Target: futalosine hydrolase, from Chitinophaga (the sequence may be a single domain): MKLLVAAATEAEIQPTIAWLKESGRTDVETIITGIGLFSAAFALGKRLAAGDRPALVLQAGIAGTFDRNVKLGDALLVEKEYFGDLGAEDNGVFRDLFSIGLWKHDMHPFTNNYLLNPFDRVPPSLAQLPRASAVSVNTVSGEAATIAQLEQQYAPTLESMEGAALHYACLMENVPFLQLRTVSNYVEQRDKSKWDIKSAVIRLNTLLRDTINEWNNER
Starting binder, a 93-residue minibinder: GDDDDDEEEVAELQIEEKIVEAELEQIYDEYVEPLAELVMVRFRIEWTADEEEREELREEAEALSALVDELRARLEEVAQRLRRLRRERARLQ

Co-folded model of the target and the binder:
Amino acid sequence: MKLLVAAATEAEIQPTIAWLKESGRTDVETIITGIGLFSAAFALGKRLAAGDRPALVLQAGIAGTFDRNVKLGDALLVEKEYFGDLGAEDNGVFRDLFSIGLWKHDMHPFTNNYLLNPFDRVPPSLAQLPRASAVSVNTVSGEAATIAQLEQQYAPTLESMEGAALHYACLMENVPFLQLRTVSNYVEQRDKSKWDIKSAVIRLNTLLRDTINEWNNER
Amino acid sequence: GDDDDDEEEVAELQIEEKIVEAELEQIYDEYVEPLAELVMVRFRIEWTADEEEREELREEAEALSALVDELRARLEEVAQRLRRLRRERARLQ
């Protein structure tokens, strides 16, 4: 069975890429999609249409959190995804495409107007990770009003720039998937000095090694 | 005889493979941390406004990059050794 590991940037999974390059394995593939919903959707759509379908797509990356009970470096699996800034501004209030009627309620592949991961396949190394909801944005949230609006509308735990694209592509192609995120920062106004990219990247690549080592039980 | 010699050689290769596998895991653990730190330092270089601080970060990134390159080369060497052992064992089986 083939595992496809997807990341927005090489930097996030460089230790895993080095590990795989030297392993000689043919059952684990990596893809660097680029940053953002547009790049991720294109790269994943193209790869999934190519015919050698993976048994699982595992998106790996760092993310911000709205939840102060989540610690920097924590790892979570994303269950629900929303497009946080795909819509229109109406009298200073953001309205998504469902709200303005350009998308029909629960149109495929949405469930309750979000992109649900059914968790059809979860490797043992990831099975005990907490589940979270997430919002995907094209502009990382830095203003208090924007942050409050996302919290009010979606009550997300996490924010990323690619997660909804993974969910959309894999649901449209009927491929099992996971979005693995390690937390690098709190979503807050204008203080990047408190980001802990190091802890997030270490945890991410440690989990990836464990998952890869158990994949297909081959040694 | 010949069959007994092959069985002993396979067993010896399997033991050596496990030793090399453990070394590979240790090098990976040593590699992940400085690489993650390098990613963070490079991120900070991009948003730091103070030129003196930015230059200190560049020096740190250079030192980390050198360490990462050394560890990557070591990882490649040990992984290549493991692949050779596995090919030899497969040839005998």
């Amino acid at each position: 069975m083939k595992l496809l590991v997807a990341a927005a940037t090489e930097a996030e999974i460089q230790p895993t890429i080095a590990w795989l390059k030297e392993s000689g394995r043919t059952d684990v593939e990596t893809i660097i999609t680029g940053i953002g919903l547009f790049s991720a959707a294109f790269a994943l759509g193209k790869r999934l249409a190519a015919g050698d379908r993976p048994a699982l797509v595992l998106q790996a990356g760092i993310a911000g959190t709205f939840d102060r009970n989540v610690k920097l470096g924590d790892a979570l699996l994303v269950e629900k995804e929303y497009f946080g800034d795909l819509g229109a501004e109406d009298n200073g209030v953001f309205r998504d495409l469902f709200s303005i009627g350009l998308w029909k309620h629960d149109m495929h592949p949405f469930t309750n107007n979000y992109l649900l991961n059914p968790f059809d396949r979860v490797p043992p190394s990831l099975a005990q990770l907490p589940r979270a909801s997430a919002v995907s944005v094209n502009t990382v949230s830095g203003e208090a009003a924007t942050i409050a609006q996302l919290e009010q509308q979606y009550a997300p735990t996490l924010e990323s720039m690619e997660g909804a694209a993974l969910h959309y592509a894999c649901l449209m192609e009927n491929v099992p998937f996971l979005q693995l995120r390690t937390v690098s920062n709190y979503v807050e106004q204008r203080d990047k000095s408190k980001w802990d990219i190091k802890s997030a990247v270490i945890r991410l690549n440690t989990l990836l090694r464990d998952t890869i080592n158990e994949w297909n039980n081959e040694r | 005889g010949d069959d007994d010699d092959d069985e002993e050689e396979v067993a010896e290769l399997q033991i050596e493979e496990k030793i090399v596998e453990a070394e590979l895991e240790q090098i990976y653990d040593e590699y992940v941390e400085p690489l993650a730190e390098l990613v963070m330092v490079r991120f900070r270089i991009e948003w730091t406004a103070d030129e003196e601080e930015r230059e200190e970060l560049r020096e740190e990134a250079e030192a980390l990059s050198a360490l990462v390159d050394e560890l990557r080369a070591r990882l490649e060497e040990v992984a290549q050794r493991l692949r050779r052992l596995r090919r030899e064992r497969a040839r005998l089986q």

The structures described here, and every effect on binding, are a prediction model's reasonable guesses; nothing was measured.

## Step 1: Glu21 to Lys, Tyr28 to Phe, Met40 to Gln

Three substitutions were made along the binder's first helix: Glu21 to Lys, Tyr28 to Phe and Met40 to Gln. Predicted binding was stronger, and the trio became the current lead. Tyr28 had lain against the target's Pro15, Trp19 and Arg209 and hydrogen-bonded to the backbone of Asn205; Phe28 gave up that bond but kept its ring on the same surface. Lys21 gained contact with the target's Arg219. Gln40 now hydrogen-bonded to the backbone of Trp195, Ile197 and Lys198, probably because its polar side chain could do what methionine's could not. The gain belongs to the set, not to any one member.

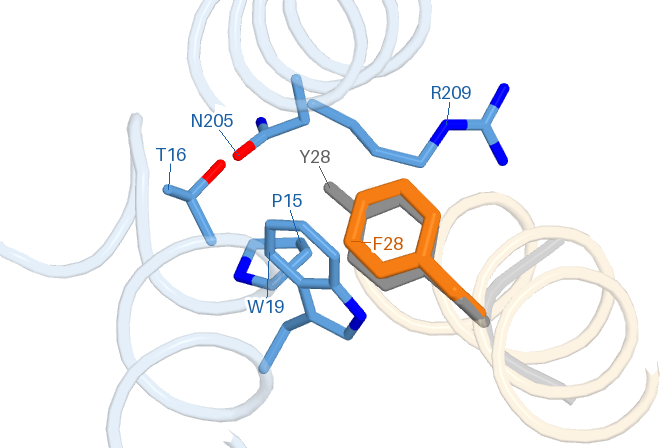
Tyr28 to Phe, with the old side chain in gray, the new one in orange and the target's residues, including Pro15, Trp19, Asn205 and Arg209, in blue. Here and below, any dashes link polar atoms that lie close in one sampled model; some don't hold up in repeat predictions, and the text doesn't count them.

## Step 2: Phe28 to Gln, Val32 to Trp, Glu33 to Tyr

Next came Phe28 to Gln, Val32 to Trp and Glu33 to Tyr, neighbors on the first helix. Predicted binding was far weaker, so the current lead stood. Gln28 kept only Trp19 of the target, adding a hydrogen bond there but losing Pro15, Asn205 and Arg209. Trp32 spread over Pro15, Asn205, Thr206 and Arg209, while Tyr33 still touched Lys198 and Ile202 without the salt bridge Glu33 had made to Lys198. Uncharged tyrosine could not replace that pairing, which may be part of the cost.

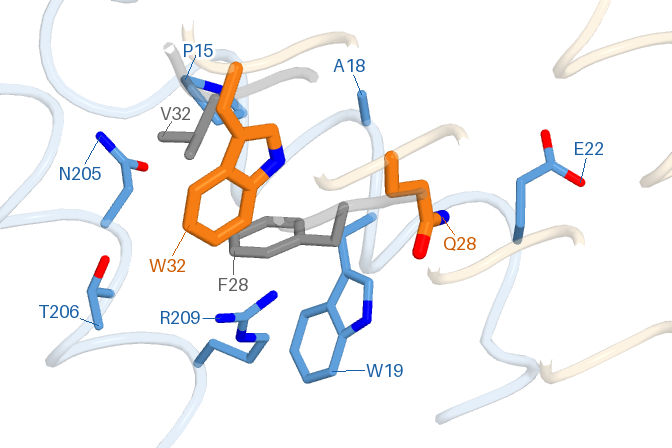
Phe28 to Gln and Val32 to Trp, shown with the target's Pro15, Trp19, Asn205, Thr206 and Arg209.

## Step 3: Val32 to Ala, Arg72 to Ala, Leu75 to Val

This step trimmed three side chains: Val32 to Ala on the first helix, and Arg72 to Ala and Leu75 to Val on the second. Predicted binding was weaker, and the current lead was retained. Ala32 still met the target's Pro15. Arg72 had only grazed Gln14 and Ala18, and Ala72 reached nothing steadily. Leu75 had covered Ala18 and Trp19, whereas Val75 merely brushed Glu22. Smaller side chains probably buried less of the target's surface, though the step cannot say which trim mattered most.

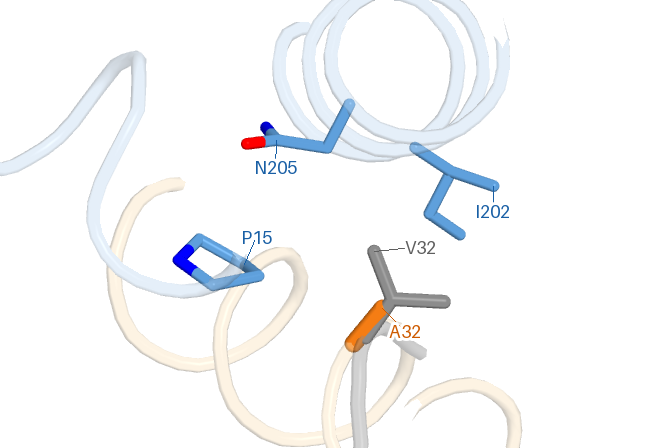
Val32 to Ala, shown with the target's Pro15, Ile202 and Asn205.

## Step 4: Phe28 to Lys, Tyr31 to Phe, Glu37 to Met

The first helix then took Phe28 to Lys, Tyr31 to Phe and Glu37 to Met. Predicted binding was weaker, and the current lead did not change. Phe31 held the same contacts as Tyr31, on the target's Pro15 and Ala18. Lys28 kept Trp19 but lost Pro15, Asn205 and Arg209. Met37 still lay against Lys198, without Glu37's salt bridge. A likely factor was charge: lysine at 28 is a poor partner for the positive Arg209.

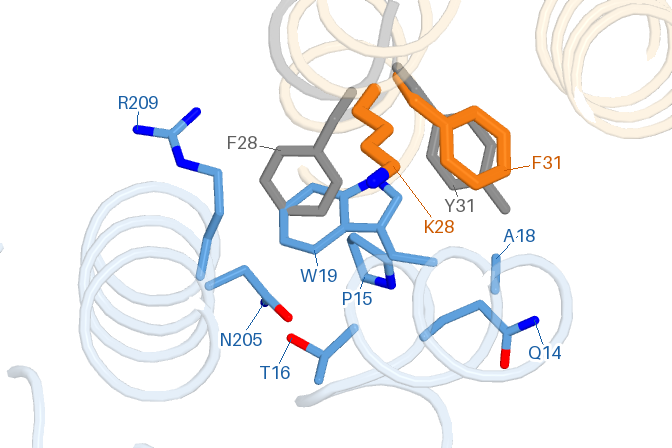
Phe28 to Lys and Tyr31 to Phe, shown with the target's Pro15, Ala18, Trp19, Asn205 and Arg209.

## Step 5: Ala36 to Gly, Gln80 to Arg, Arg86 to Lys

Here Ala36 to Gly, on the first helix, was joined by Gln80 to Arg and Arg86 to Lys on the second. Predicted binding was stronger, and all three substitutions entered the current lead. Gln80 had made no steady contact; Arg80 packed against the target's Glu22 and formed a salt bridge with it, an opposite-charge pairing that may have helped. Lys86 exchanged a contact with Arg219 for a light touch on Glu218. Gly36 actually lost ground, only grazing Lys198 and Val201 where Ala36 had also packed against Ile202, so its share in the result is unclear.

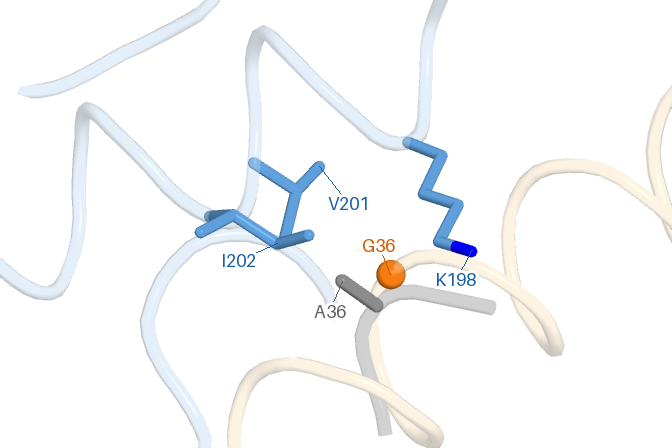
Ala36 to Gly, shown with the target's Lys198, Val201 and Ile202.

## Step 6: Glu25 to Tyr, Gly36 to Gln, Trp47 to Tyr

Three positions on the first helix changed together: Glu25 to Tyr, Gly36 to Gln and Trp47 to Tyr. Predicted binding was far weaker, and the current lead stayed in place. Before the change, Glu25 lightly touched the target's Arg209 and Asn213, Gly36 grazed Lys198 and Val201, and Trp47 lay against Lys192. The model could not settle the new binder in a definite position, so there are no new contacts to compare. The larger side chain at 36 may have been crowded, but the step does not separate the three.

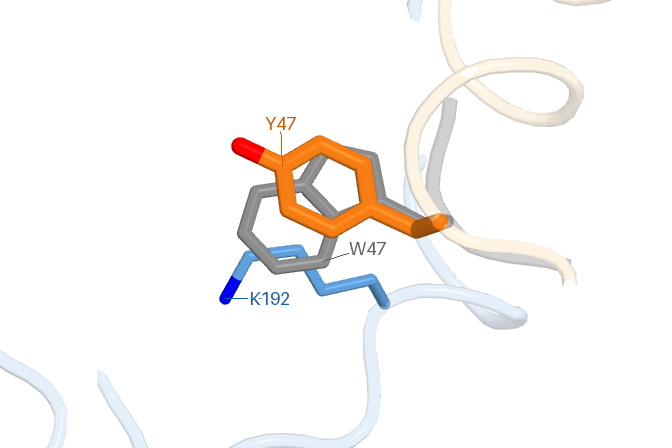
Trp47 to Tyr, with the variant laid onto the earlier design's pose beside the target's Lys192.

## Step 7: Glu37 to Tyr, Gln40 to Val, Arg80 to Lys

This step combined Glu37 to Tyr and Gln40 to Val on the first helix with Arg80 to Lys on the second. Predicted binding was far weaker, leaving the current lead as it was. Glu37 had formed a salt bridge with the target's Lys198, Gln40 had hydrogen-bonded to the backbone of Trp195, Ile197 and Lys198, and Arg80 had paired with Glu22. No reliable placement emerged for the variant, so the fate of each contact is unknown. Valine's side chain cannot hydrogen-bond as glutamine's does, which is one plausible loss among the three changes.

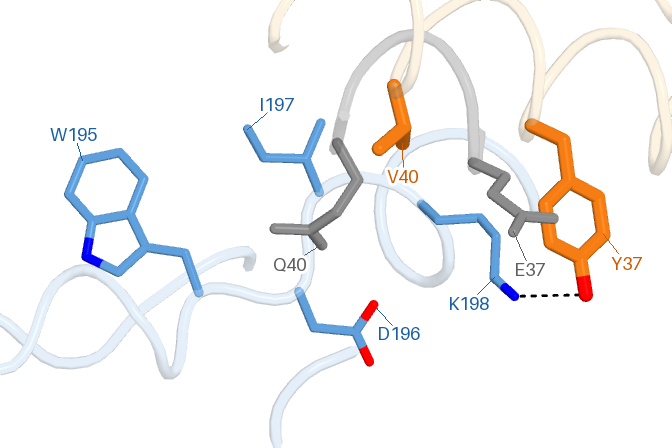
Glu37 to Tyr and Gln40 to Val, shown with the target's Trp195, Asp196, Ile197 and Lys198.

## Step 8: Gly36 to Glu, Phe43 to Ser, Arg83 to Tyr

Gly36 to Glu and Phe43 to Ser, on the first helix, were tried with Arg83 to Tyr on the second. Predicted binding was far weaker, and the current lead remained. Phe43 had covered the target's Lys192, Trp195 and Ile197, Arg83 had rested on Ser23 and Gly24, and Gly36 had made only slight contact. The prediction again gave no trustworthy arrangement of the two proteins. Serine is small and has no ring to cover what Phe43 covered, a likely but unisolated contributor.

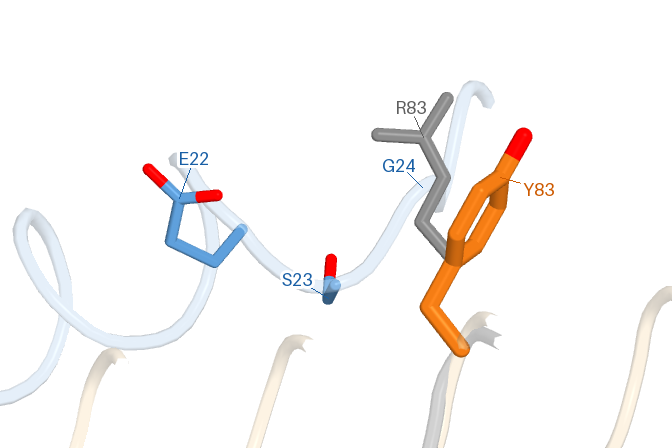
Arg83 to Tyr, with the variant laid onto the earlier design's pose beside the target's Glu22, Ser23 and Gly24.

## Step 9: Phe28 to Ser, Gly36 to Leu, Arg83 to Tyr

The substitutions were Phe28 to Ser and Gly36 to Leu on the first helix, and Arg83 to Tyr on the second. Predicted binding was far weaker; the current lead was kept. Phe28 had been packed against the target's Pro15, Asn205 and Arg209, and Arg83 against Ser23 and Gly24. With no dependable pose for the variant, new contacts cannot be described. Small, polar serine would be expected to leave much of Phe28's patch uncovered, but the other two changes may have contributed as well.

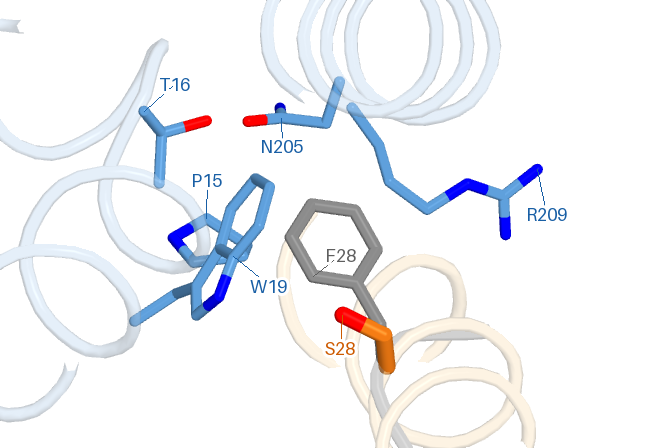
Phe28 to Ser, with the variant laid onto the earlier design's pose beside the target's Pro15, Trp19, Asn205 and Arg209.

## Step 10: Phe28 to Ile, Ala79 to Thr, Arg83 to Ser

Phe28 to Ile on the first helix was paired with Ala79 to Thr and Arg83 to Ser on the second. Predicted binding was far weaker, so nothing was added to the current lead. This time the contacts could be read. Ile28 touched only the target's Trp19, giving up Pro15, Asn205 and Arg209. Thr79 stayed against Glu22, as Ala79 had, while Ser83 lost Ser23 and Gly24 altogether. Isoleucine is greasy but not aromatic, which suggests that the ring at 28 mattered as well as its oiliness.

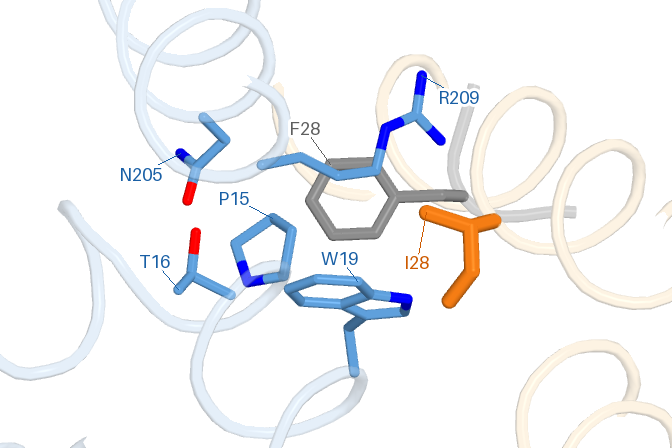
Phe28 to Ile, shown with the target's Pro15, Trp19, Asn205 and Arg209.

## Step 11: Leu35 to His

A single substitution, Leu35 to His, was made midway along the first helix. Predicted binding was stronger, and His35 joined the current lead. Since it was tested alone, the gain can be credited to it. Leu35 had packed against the target's Gln14 and Pro15. His35 kept both, added Ala11 and hydrogen-bonded to Ala11's backbone, probably an advantage of a polar ring over a purely greasy side chain. Nearby, binder Glu25 regained Trp19 and its salt bridge with Arg209, while Tyr31 lost Gln14.

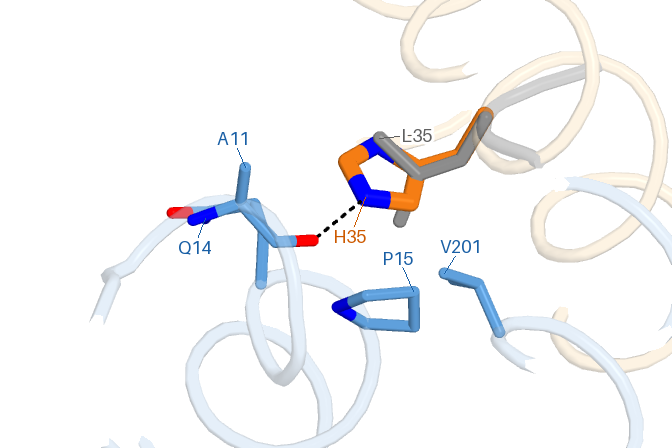
Leu35 to His, shown with the target's Ala11, Gln14, Pro15 and Val201.

## Step 12: Glu25 to Asn, Phe43 to His, Glu76 to Gln

Glu25 to Asn and Phe43 to His on the first helix were combined with Glu76 to Gln on the second. Predicted binding was about the same, and the current lead was not replaced. Asn25 lost the target's Trp19 and the salt bridge with Arg209, though its own backbone hydrogen-bonded to Arg209 and the bond to Asn213 survived. His43 kept Trp195 and Ile197 and hydrogen-bonded to the backbone of Lys192. Gln76 traded a salt bridge with the target's Lys21 for a hydrogen bond to Ala18's backbone. These gains and losses may roughly have offset one another.

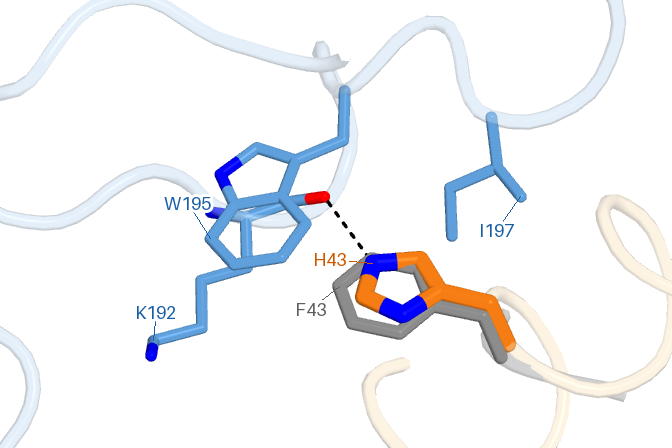
Phe43 to His, shown with the target's Lys192, Trp195 and Ile197.

## Step 13: Glu33 to Arg, Phe43 to Val, Glu76 to Arg

The set was Glu33 to Arg and Phe43 to Val on the first helix, with Glu76 to Arg on the second. Predicted binding was weaker, and the current lead held. Arg33 abandoned the target's Lys198 for Ile202, as might be expected when two positive charges meet. Val43 kept Ile197 but lost Lys192 and Trp195. Arg76 swapped the salt bridge with the target's Lys21 for one with Glu22, where binder Arg80 lost its packing.

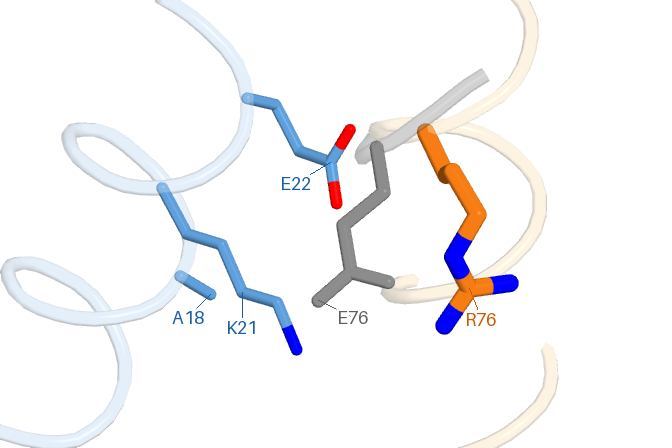
Glu76 to Arg, shown with the target's Ala18, Lys21 and Glu22.

## Step 14: Tyr31 to Asn, Glu33 to Lys, Phe43 to Ile

All three substitutions fell on the first helix: Tyr31 to Asn, Glu33 to Lys and Phe43 to Ile. Predicted binding was far weaker, and the current lead was unchanged. Asn31 only skimmed the target's Gln14 and Pro15, where Tyr31 had packed against Pro15 and Ala18. Lys33 lost the salt bridge with Lys198 and moved to Ile202. Ile43 retained Ile197 alone, perhaps because it lacks the flat ring that had also covered Lys192 and Trp195.

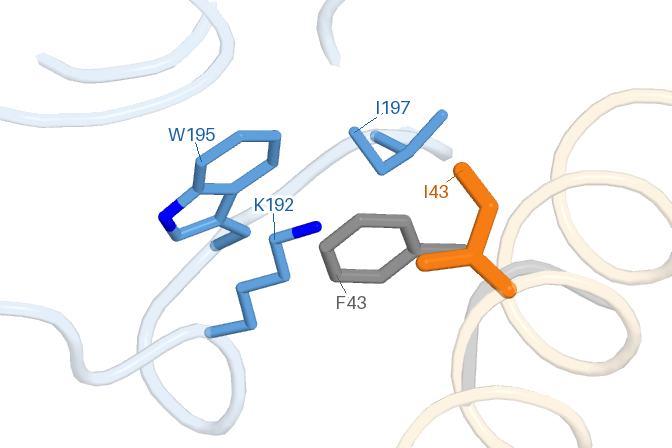
Phe43 to Ile, shown with the target's Lys192, Trp195 and Ile197.

## Step 15: Glu76 to Gln

Glu76 to Gln, on the second helix, was now tried alone. Predicted binding was essentially level, and the current lead kept Glu76. The salt bridge with the target's Lys21 disappeared, but Gln76 hydrogen-bonded to the backbone of Ala18 and packed against Ala18 and Glu22. The new polar contact may have made up for the lost charge pair, even though binder Glu25 also lost Trp19 and Asn213.

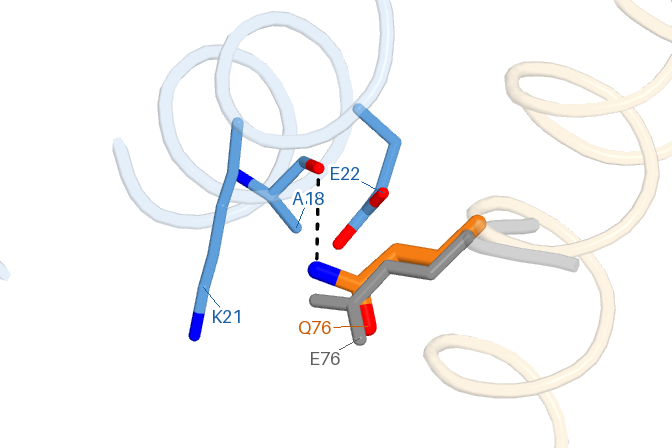
Glu76 to Gln, shown with the target's Ala18, Lys21 and Glu22.

## Step 16: Arg72 to Gln

Another lone substitution on the second helix followed, Arg72 to Gln. Predicted binding did not move appreciably, and the current lead retained Arg72. Both side chains packed against the target's Ala18, and Gln72 added a hydrogen bond to Gln14. That bond brought no visible benefit; binder Glu76 now sat near the like-charged Glu22, which may have cancelled it.

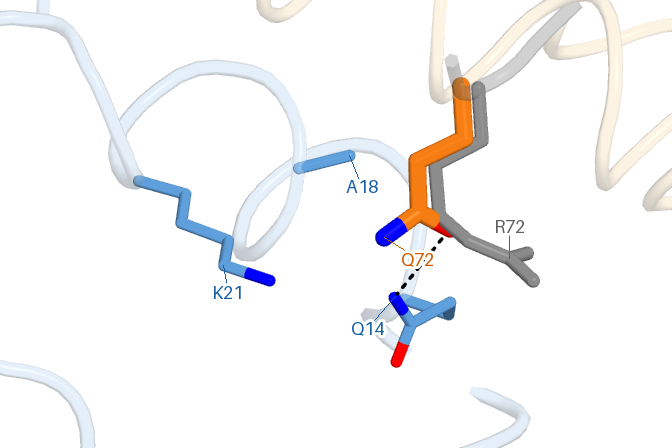
Arg72 to Gln, shown with the target's Gln14, Ala18 and Lys21.

## Step 17: Arg83 to Lys

The last substitution was Arg83 to Lys, again alone on the second helix. Predicted binding was about equal, so Arg83 stayed in the current lead. Arg83 had rested on the target's Ser23 and Gly24; Lys83 turned to Glu22 instead, packing against it and forming a salt bridge. Keeping the positive charge probably let lysine find an equivalent partner nearby.

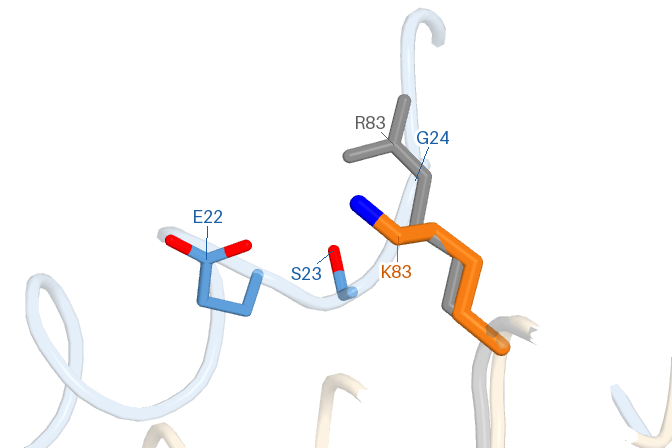
Arg83 to Lys, shown with the target's Glu22, Ser23 and Gly24.

## The final lead

The best design overall was the lead set at step 11. It carried Lys21, Phe28, His35, Gly36, Gln40, Arg80 and Lys86, and its predicted binding was far stronger than the starting binder's.

Final binder: GDDDDDEEEVAELQIEEKIVKAELEQIFDEYVEPHGELVQVRFRIEWTADEEEREELREEAEALSALVDELRARLEEVARRLRRLKRERARLQ

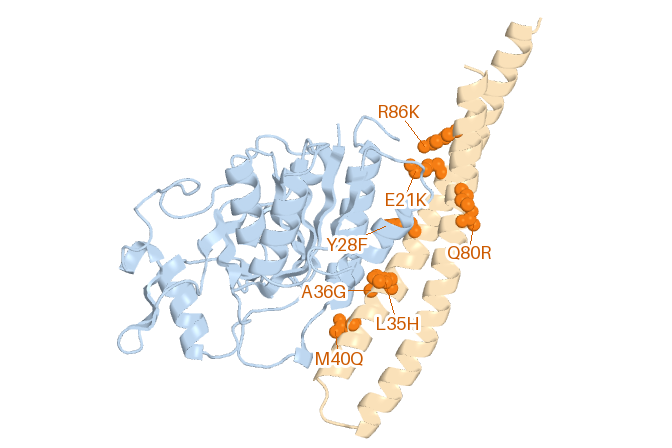
The whole final complex, with the target in pale blue, the binder in pale orange and the side chains that differ from the start as orange spheres.

## What this target wants from a binder

The predictions favor a first helix that does most of the work. Position 28 wants an aromatic ring against the target's Pro15, Trp19, Asn205 and Arg209: Gln, Lys, Ser and Ile all appeared in weaker sets. Position 43 also seems to want a ring, over Trp195 and Ile197; His appeared in a set that held level, while Ser, Val and Ile came with losses. Positions 33 and 37 favor glutamate, facing the target's Lys198, and every set that removed either charge was weaker.

Polar side chains suit two places where target backbone is within reach: Gln at 40 and His at 35. Only the histidine was tested by itself. Position 36 is best kept small, since Gln, Glu and Leu there all came in failing sets, though always with other changes. Val32 and Leu75 look worth keeping at their present size, on thinner evidence.

The second helix favors positive charge near the target's Glu22, from Arg80 and from Arg or Lys at 83. It is also more forgiving: single changes at 72, 76 and 83 made little difference. What to avoid, on these predictions, is positive charge facing Lys198 or Arg209, and small or non-aromatic side chains where the rings at 28 and 43 sit.